# Reading a nanobody interface, mutation by mutation

The target is a Clostridium protein containing a sensor histidine kinase NatK-like C-terminal domain: MDNNDIESAEKYLKKITKSVESLNLKVNTGNPFADAVISEKYNICINKNIEFKCNVKIPPNFKIDPFDLCILLANALDNAIEASDKIAQKNMLKFIHIRTILNKSFIIFEIKNSILGYLSENNLTTSKDDASNHGLGLLIIKNTANKYLGTTYIETSENLFTLNIMLQT

The starting binder is a nanobody: QVQLQESGGGLVQAGGSLRLSCVASGRDLSSNLNVWFRQAPGKERKFVAAILKGYTHEAESVKGRFTISRDNAKNTVHLQMNSLKPEDTAVYYCHSFDISKSKEYWGKGTQVTVSS

Backbone model:
């Protein structure tokens, strides 16, 4: 087997490995629109070596327009991916964890991600490298939460950013 | 560059039917979230129906009367509107959302007017 055969086999194996990793996540939130968004963002996380965990359950009687749900989740996960992808230190874990917290009156989407450095909770949206994309994403999330009589809340600790999105059910 | 073009609007009597079409150029929409919105004069734009990979959802106010569908071969999204009521009078907008890139595309809208 010459070097060209080895390189071709390595390319093919890498392609298969990525395809298998994409198929290993079985997202079943109970909402097919949420499943599609989370699956697409998981595939991006694989390509960026970001560890991703999903514990999202959406009650079937939760009345949210599919567009609002998709926009909210896509923008929240994009923000988390962008922030985690900025971590250049090889000894730091890049991760995202999304889950739901439910009660009778509301659903909370909690999105945690790794960050590099410390930002005050109030400065996150004003101290950004790409103001047009980052600021629009958080504004869209806040506007969507308000439509469902909800709110957003951000917590920051050492190397951890948490976005909470509360919607009334 | 993606452009969306709506067609099939017009004037119809209450109880009648219309079929809206939204044709996309420039990009395949088959894996996108595709949505119809409507906006009555002086009111906010409202969700009407969505389709994603064969899953559909229609707003409660139109459920059972409107059906969203997609023709992937023609890169076209349809809204079949039956049992039309005067309160369905609005400009109907086609919308497509690219989930991977989180990018929205809007049509220019088509007028639907339902007379008593």
């Amino acid at each position: 087997m010459d070097n060209n055969d080895i390189e071709s086999a390595e390319k093919y194996l890498k392609k298969i490995t990525k395809s298998v990793e994409s198929l290993n996540l079985k997202v079943n939130t109970g909402n097919p629109f949420a499943d599609a968004v989370i699956s697409e963002k998981y595939n991006i996380c694989i390509n960026k070596n970001i560890e991703f965990k999903c514990n999202v359950k959406i009650p079937p009687n939760f009345k949210i327009d599919p567009f609002d749900l998709c926009i909210l989740l896509a923008n929240a996960l994009d923000n988390a991916i962008e922030a985690s992808d900025k971590i250049a230190q090889k000894n730091m874990l890049k991760f995202i964890h999304i889950r739901t917290i439910l009660n009778k009156s509301f659903i909370i989407f909690e999105i945690k991600n790794s960050i590099l450095g410390y930002l005050s909770e109030n400065n996150l949206t004003t101290s950004k490298d790409d103001a047009s994309n980052h600021g629009l994403g958080l504004l869209i999330i806040k506007n969507t939460a308000n439509k469902y009589l909800g709110t957003t809340y951000i917590e920051t600790s050492e190397n951890l950013f948490t976005l909470n999105i509360m919607l009334q059910t | 560059q993606v452009q969306l073009q709506e067609s099939g609007g017009g004037l119809v009597q209450a109880g009648g039917s219309l079929r809206l079409s939204c044709v996309a150029s420039g990009r395949d929409l088959s894996s996108n979230l595709n949505v119809w919105f409507r906006q009555a004069p002086g009111k906010e734009r409202k969700f009407v129906a969505a389709i994603l990979k064969g899953y559909t959802h229609e707003a409660e106010s139109v459920k059972g009367r409107f059906t969203i569908s997609r023709d992937n071969a023609k890169n076209t999204v349809h809204l079949q509107m039956n049992s039309l009521k005067p309160e369905d009078t609005a400009v109907y907008y086609c919308h497509s959302f690219d989930i991977s890139k989180s990018k929205e595309y809007w049509g220019k809208g088509t007028q639907v007017t339902v007379s008593s």

The site is mostly helical. Target residues P32, F33, A36, V37, P66, F67, C70, I71 and A74 offer nonpolar surface, alongside charged E40, K41, K63, D65 and D78. Numbering runs sequentially along each chain, without an antibody scheme.

Every structure and binding outcome here is a computer prediction, not a measurement. Each trial mutates the parent, the best binder so far.

## Trial 1: Y55L

Y55L in CDR2 would impair recognition of the target. True?

Prediction: True, and severely.

The parent's tyrosine rests against target P32, whereas the leucine variant has no reliable pose. Flat aromatic rings pair well with proline, and branched leucine probably cannot reproduce that fit.

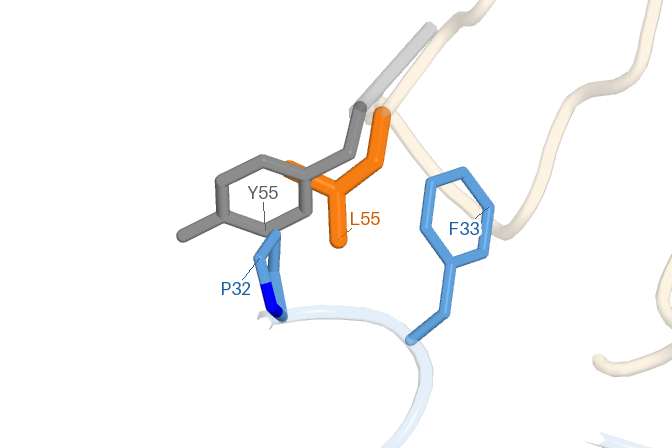
Y55L near target P32 and F33, with the old side chain gray, the new one orange and target residues blue. Dashes in these pictures mark polar contacts in a single prediction; some don't hold up in repeat predictions, and the text doesn't count them.

## Trial 2: H57F

Imagine the parent with only H57F, in CDR2. How would its affinity compare?

Prediction: Lower than the parent's.

Both rings contact target F33 and P66, so the contacts do not explain the loss. Histidine's smaller size or polar nitrogens may suit this spot.

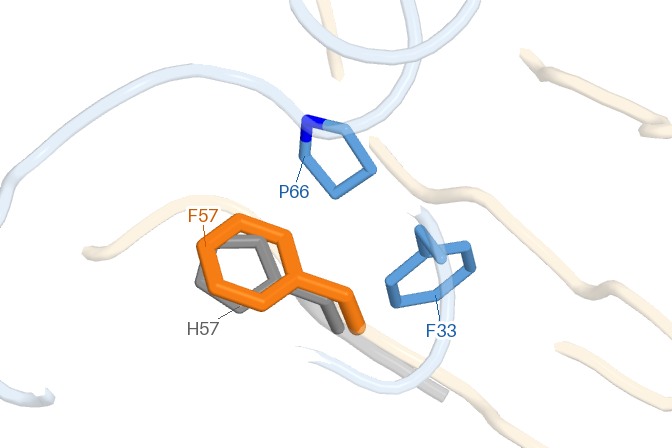
H57F beside target F33 and P66.

## Trial 3: F97D

Which way does affinity move with F97D in CDR3?

Prediction: Sharply downward.

The phenylalanine covers target C70, I71 and A74. With aspartate, no dependable complex emerges, plausibly because a charge is costly to bury against this nonpolar patch.

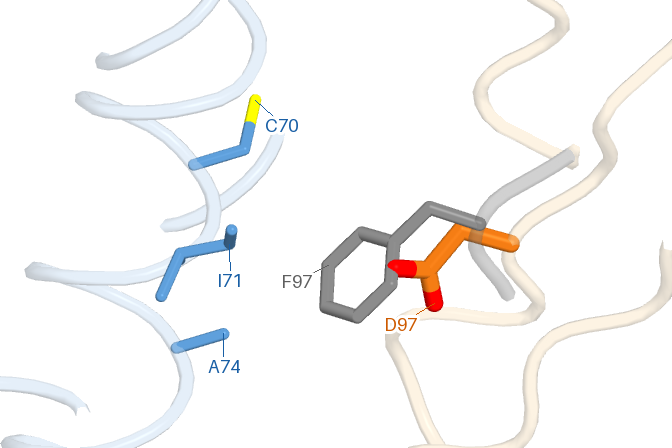
F97D with target C70, I71 and A74.

## Trial 4: L33W

L33W in CDR1 would weaken recognition. True?

Prediction: True, by a wide margin.

The binder's leucine nestles against target F33, F67 and C70. Tryptophan is also hydrophobic, but leaves the pose uncertain, suggesting too little room for its double ring.

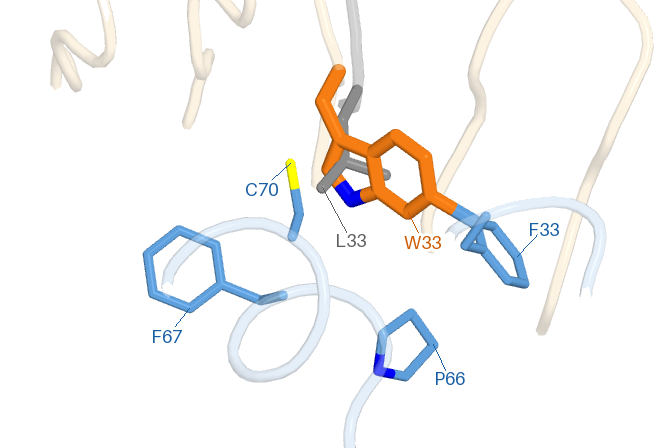
L33W among target F33, P66, F67 and C70.

## Trial 5: S100D

Suppose S100D in CDR3 is the only difference. How does affinity compare?

Prediction: Far lower.

The serine hydrogen-bonds to target E40, and its backbone to target K41. The variant cannot be placed with confidence; aspartate's negative charge likely repels E40.

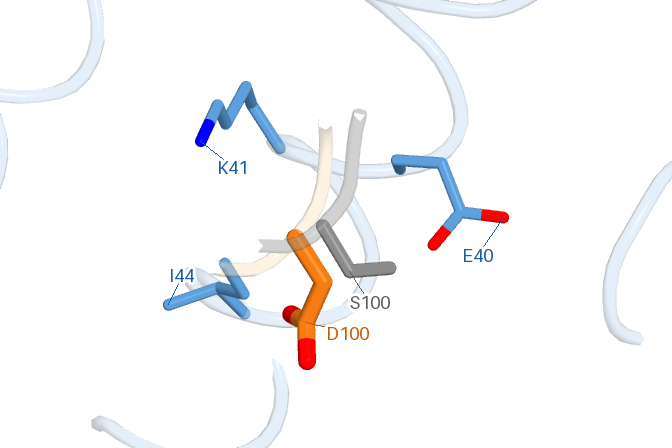
S100D near target E40, K41 and I44.

## Trial 6: I99L

Where does I99L in CDR3 take affinity?

Prediction: Upward.

Isoleucine touches target V37 and E40. Leucine keeps both, retains the backbone hydrogen bond to target K41, and also reaches A36 and C70. Branching farther from the backbone seems to fill this space better, although binder S100 loses its hydrogen bond to E40. I99L joins the parent.

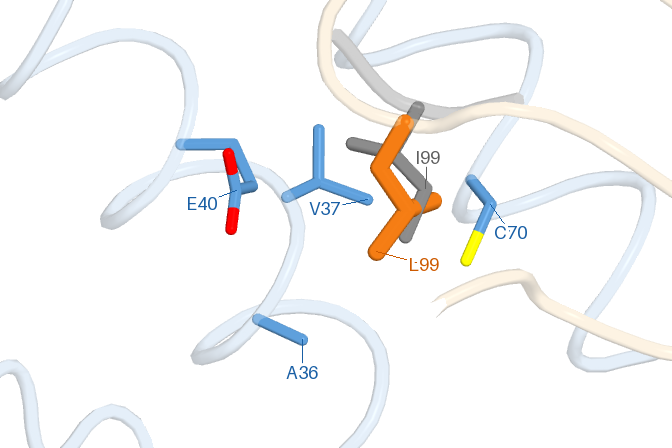
I99L amid target A36, V37, E40 and C70.

## Trial 7: A50S

A50S in CDR2 would impair recognition. True?

Prediction: Not true; recognition improves.

Alanine sits against target P66, while serine only grazes P66 and F33. These contacts offer no clear reason for the gain. A50S is carried forward.

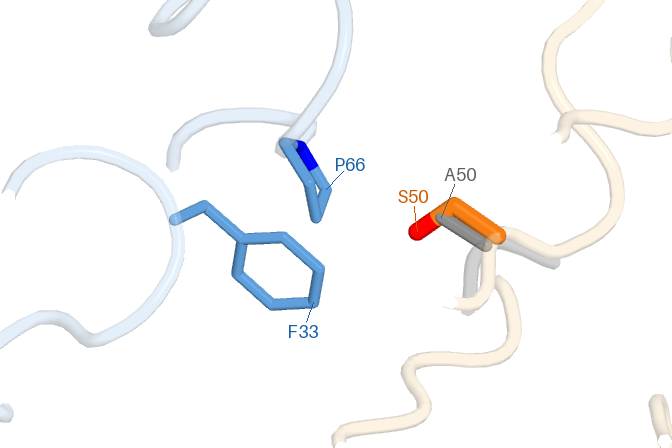
A50S near target F33 and P66.

## Trial 8: S102T

Picture the parent with just S102T, in CDR3. How would affinity compare?

Prediction: Higher.

Threonine preserves serine's hydrogen bonds to target K41 and D78 and adds contact with A74. Elsewhere, binder F97 gains contact with target F67, and binder S100 with target E40. The extra methyl probably tightens packing without sacrificing the hydroxyl. S102T is kept.

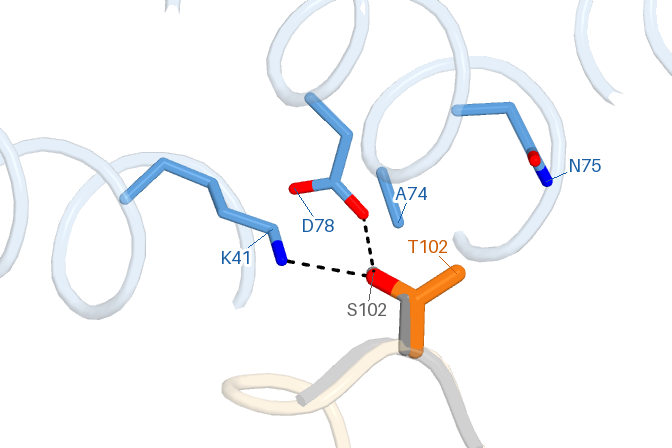
S102T with target K41, A74, N75 and D78.

## Trial 9: T56I

In which direction does T56I in CDR2 move affinity?

Prediction: It stays about level.

Either residue merely brushes target F33, so added hydrophobicity apparently has little to work with. The parent keeps threonine.

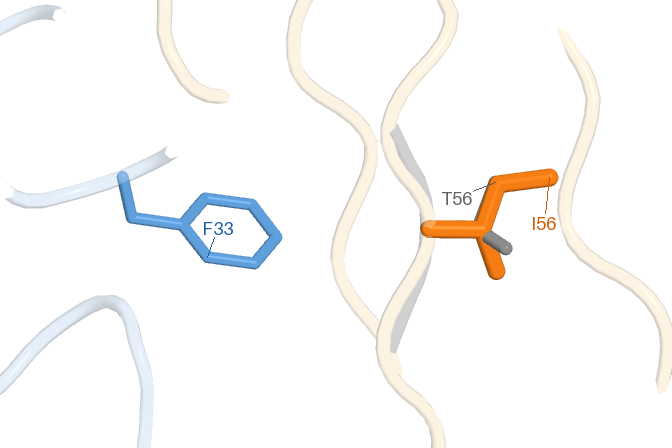
T56I near target F33.

## Trial 10: T102I

T102I in CDR3 would harm recognition. True?

Prediction: True, and greatly.

Threonine touches target A74 and hydrogen-bonds to K41 and D78. Isoleucine has no hydroxyl to offer those charged partners, which may explain why no trustworthy pose results.

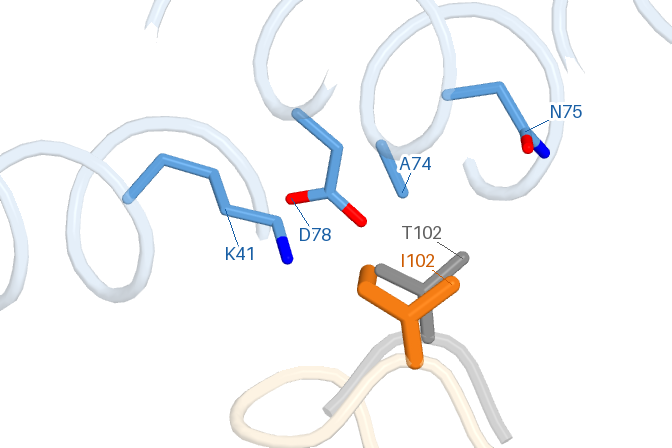
T102I laid onto the earlier design's pose, with target K41, A74, N75 and D78.

## Trial 11: S50M

Imagine changing only S50M, in CDR2. How would affinity compare?

Prediction: Much lower.

Serine makes only glancing contact with target F33 and P66, yet methionine leaves the complex unresolved. The space likely accommodates alanine or serine but not a long side chain.

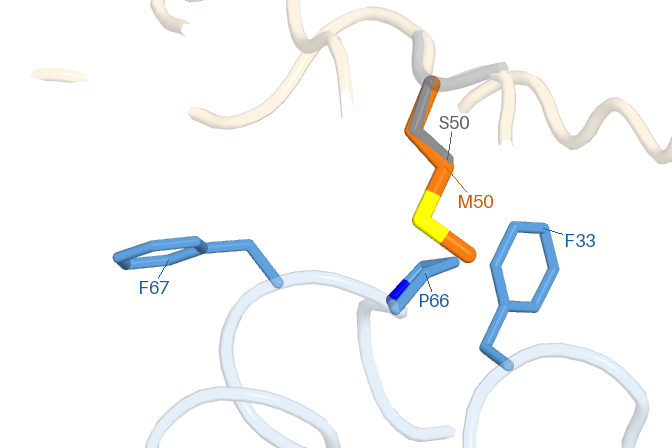
S50M laid onto the earlier design's pose, with target F33, P66 and F67.

## Trial 12: F97W

Which way does affinity go with F97W in CDR3?

Prediction: Steeply downward.

Phenylalanine now contacts target F67, C70, I71 and A74, and the tryptophan variant finds no convincing pose. Together with F97D, this suggests the patch selects for size as well as nonpolar character.

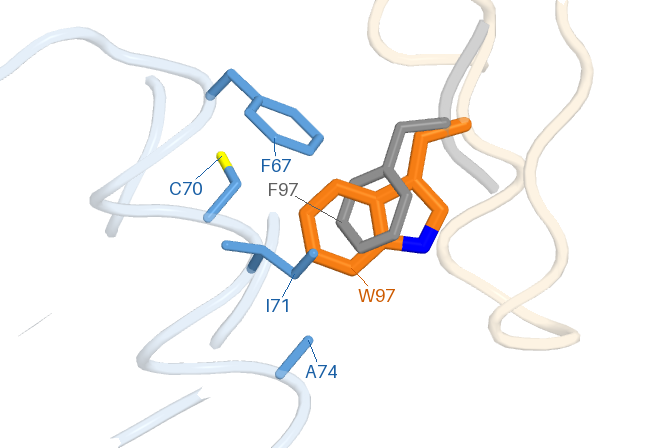
F97W laid onto the earlier design's pose, with target F67, C70, I71 and A74.

## Trial 13: S100A

S100A in CDR3 would impair recognition. True?

Prediction: Not true; recognition holds roughly steady.

Like the parent's serine, alanine leans on target E40 and hydrogen-bonds to K41 through its backbone. The hydroxyl thus looks dispensable, and aspartate's earlier loss more likely reflects charge or bulk. Serine stays.

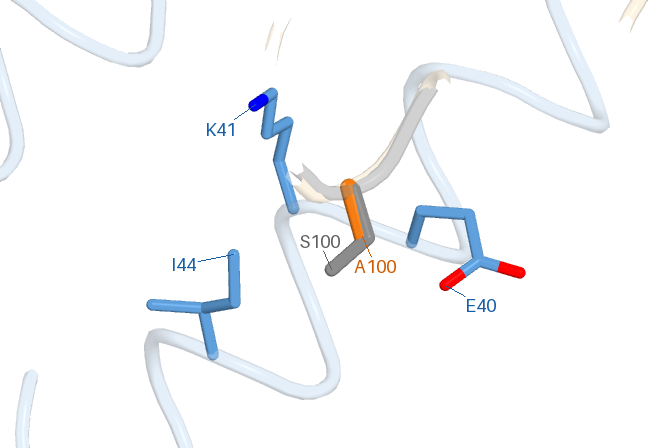
S100A near target E40, K41 and I44.

## Trial 14: L52Y

Take a binder differing only by L52Y, in CDR2. How does its affinity compare?

Prediction: Far below the parent's.

Tyrosine retains leucine's contacts with target F33 and A36, but binder L33 and F97 both lose touch with target F67. The larger ring may nudge the binder out of its seat.

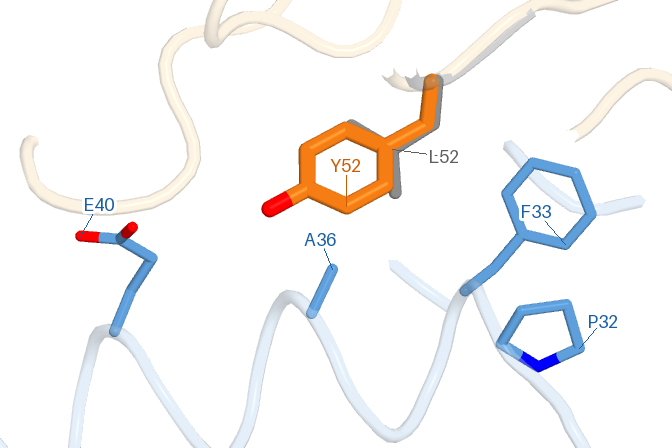
L52Y with target P32, F33, A36 and E40.

## Trial 15: Y55F

Where does affinity move with Y55F in CDR2?

Prediction: It is essentially unchanged.

Both rings lie against target P32 and F33. Set beside Y55L, this suggests that the ring matters and the hydroxyl adds little. The parent keeps tyrosine.

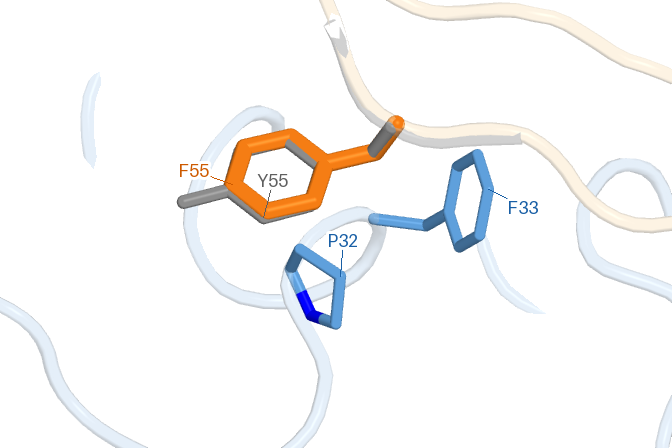
Y55F beside target P32 and F33.

## What the target wants

The best design carries I99L, A50S and S102T: QVQLQESGGGLVQAGGSLRLSCVASGRDLSSNLNVWFRQAPGKERKFVASILKGYTHEAESVKGRFTISRDNAKNTVHLQMNSLKPEDTAVYYCHSFDLSKTKEYWGKGTQVTVSS

Its modelled interface is confident, and it is predicted to bind far better than the starting nanobody.

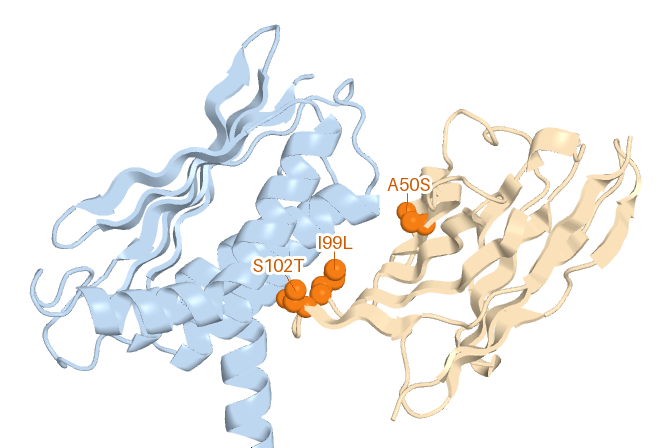
The final complex, with the target pale blue, the binder pale orange and side chains differing from the start as orange spheres.

The predictions favor closely fitted nonpolar side chains on the binder: L33 and F97 against target F67 and C70, L52 against F33 and A36, and L99 against A36, V37 and C70. They prefer tyrosine or phenylalanine at binder position 55, over target P32, and histidine rather than phenylalanine at 57. Binder position 102 does best with threonine, whose hydroxyl serves target K41 and D78. Positions 50 and 100 suit small residues, with serine preferred at 50.

In the final model, binder F37, H95 and E104 also contact target F67, binder F47 meets target D65 and P66, and binder E60 forms a salt bridge with target K63. These binder positions remain untested.

The predictions argue against extra bulk at binder positions 33, 50, 52 and 97, aspartate at 97 or 100, and giving up the ring at 55 or the hydroxyl at 102.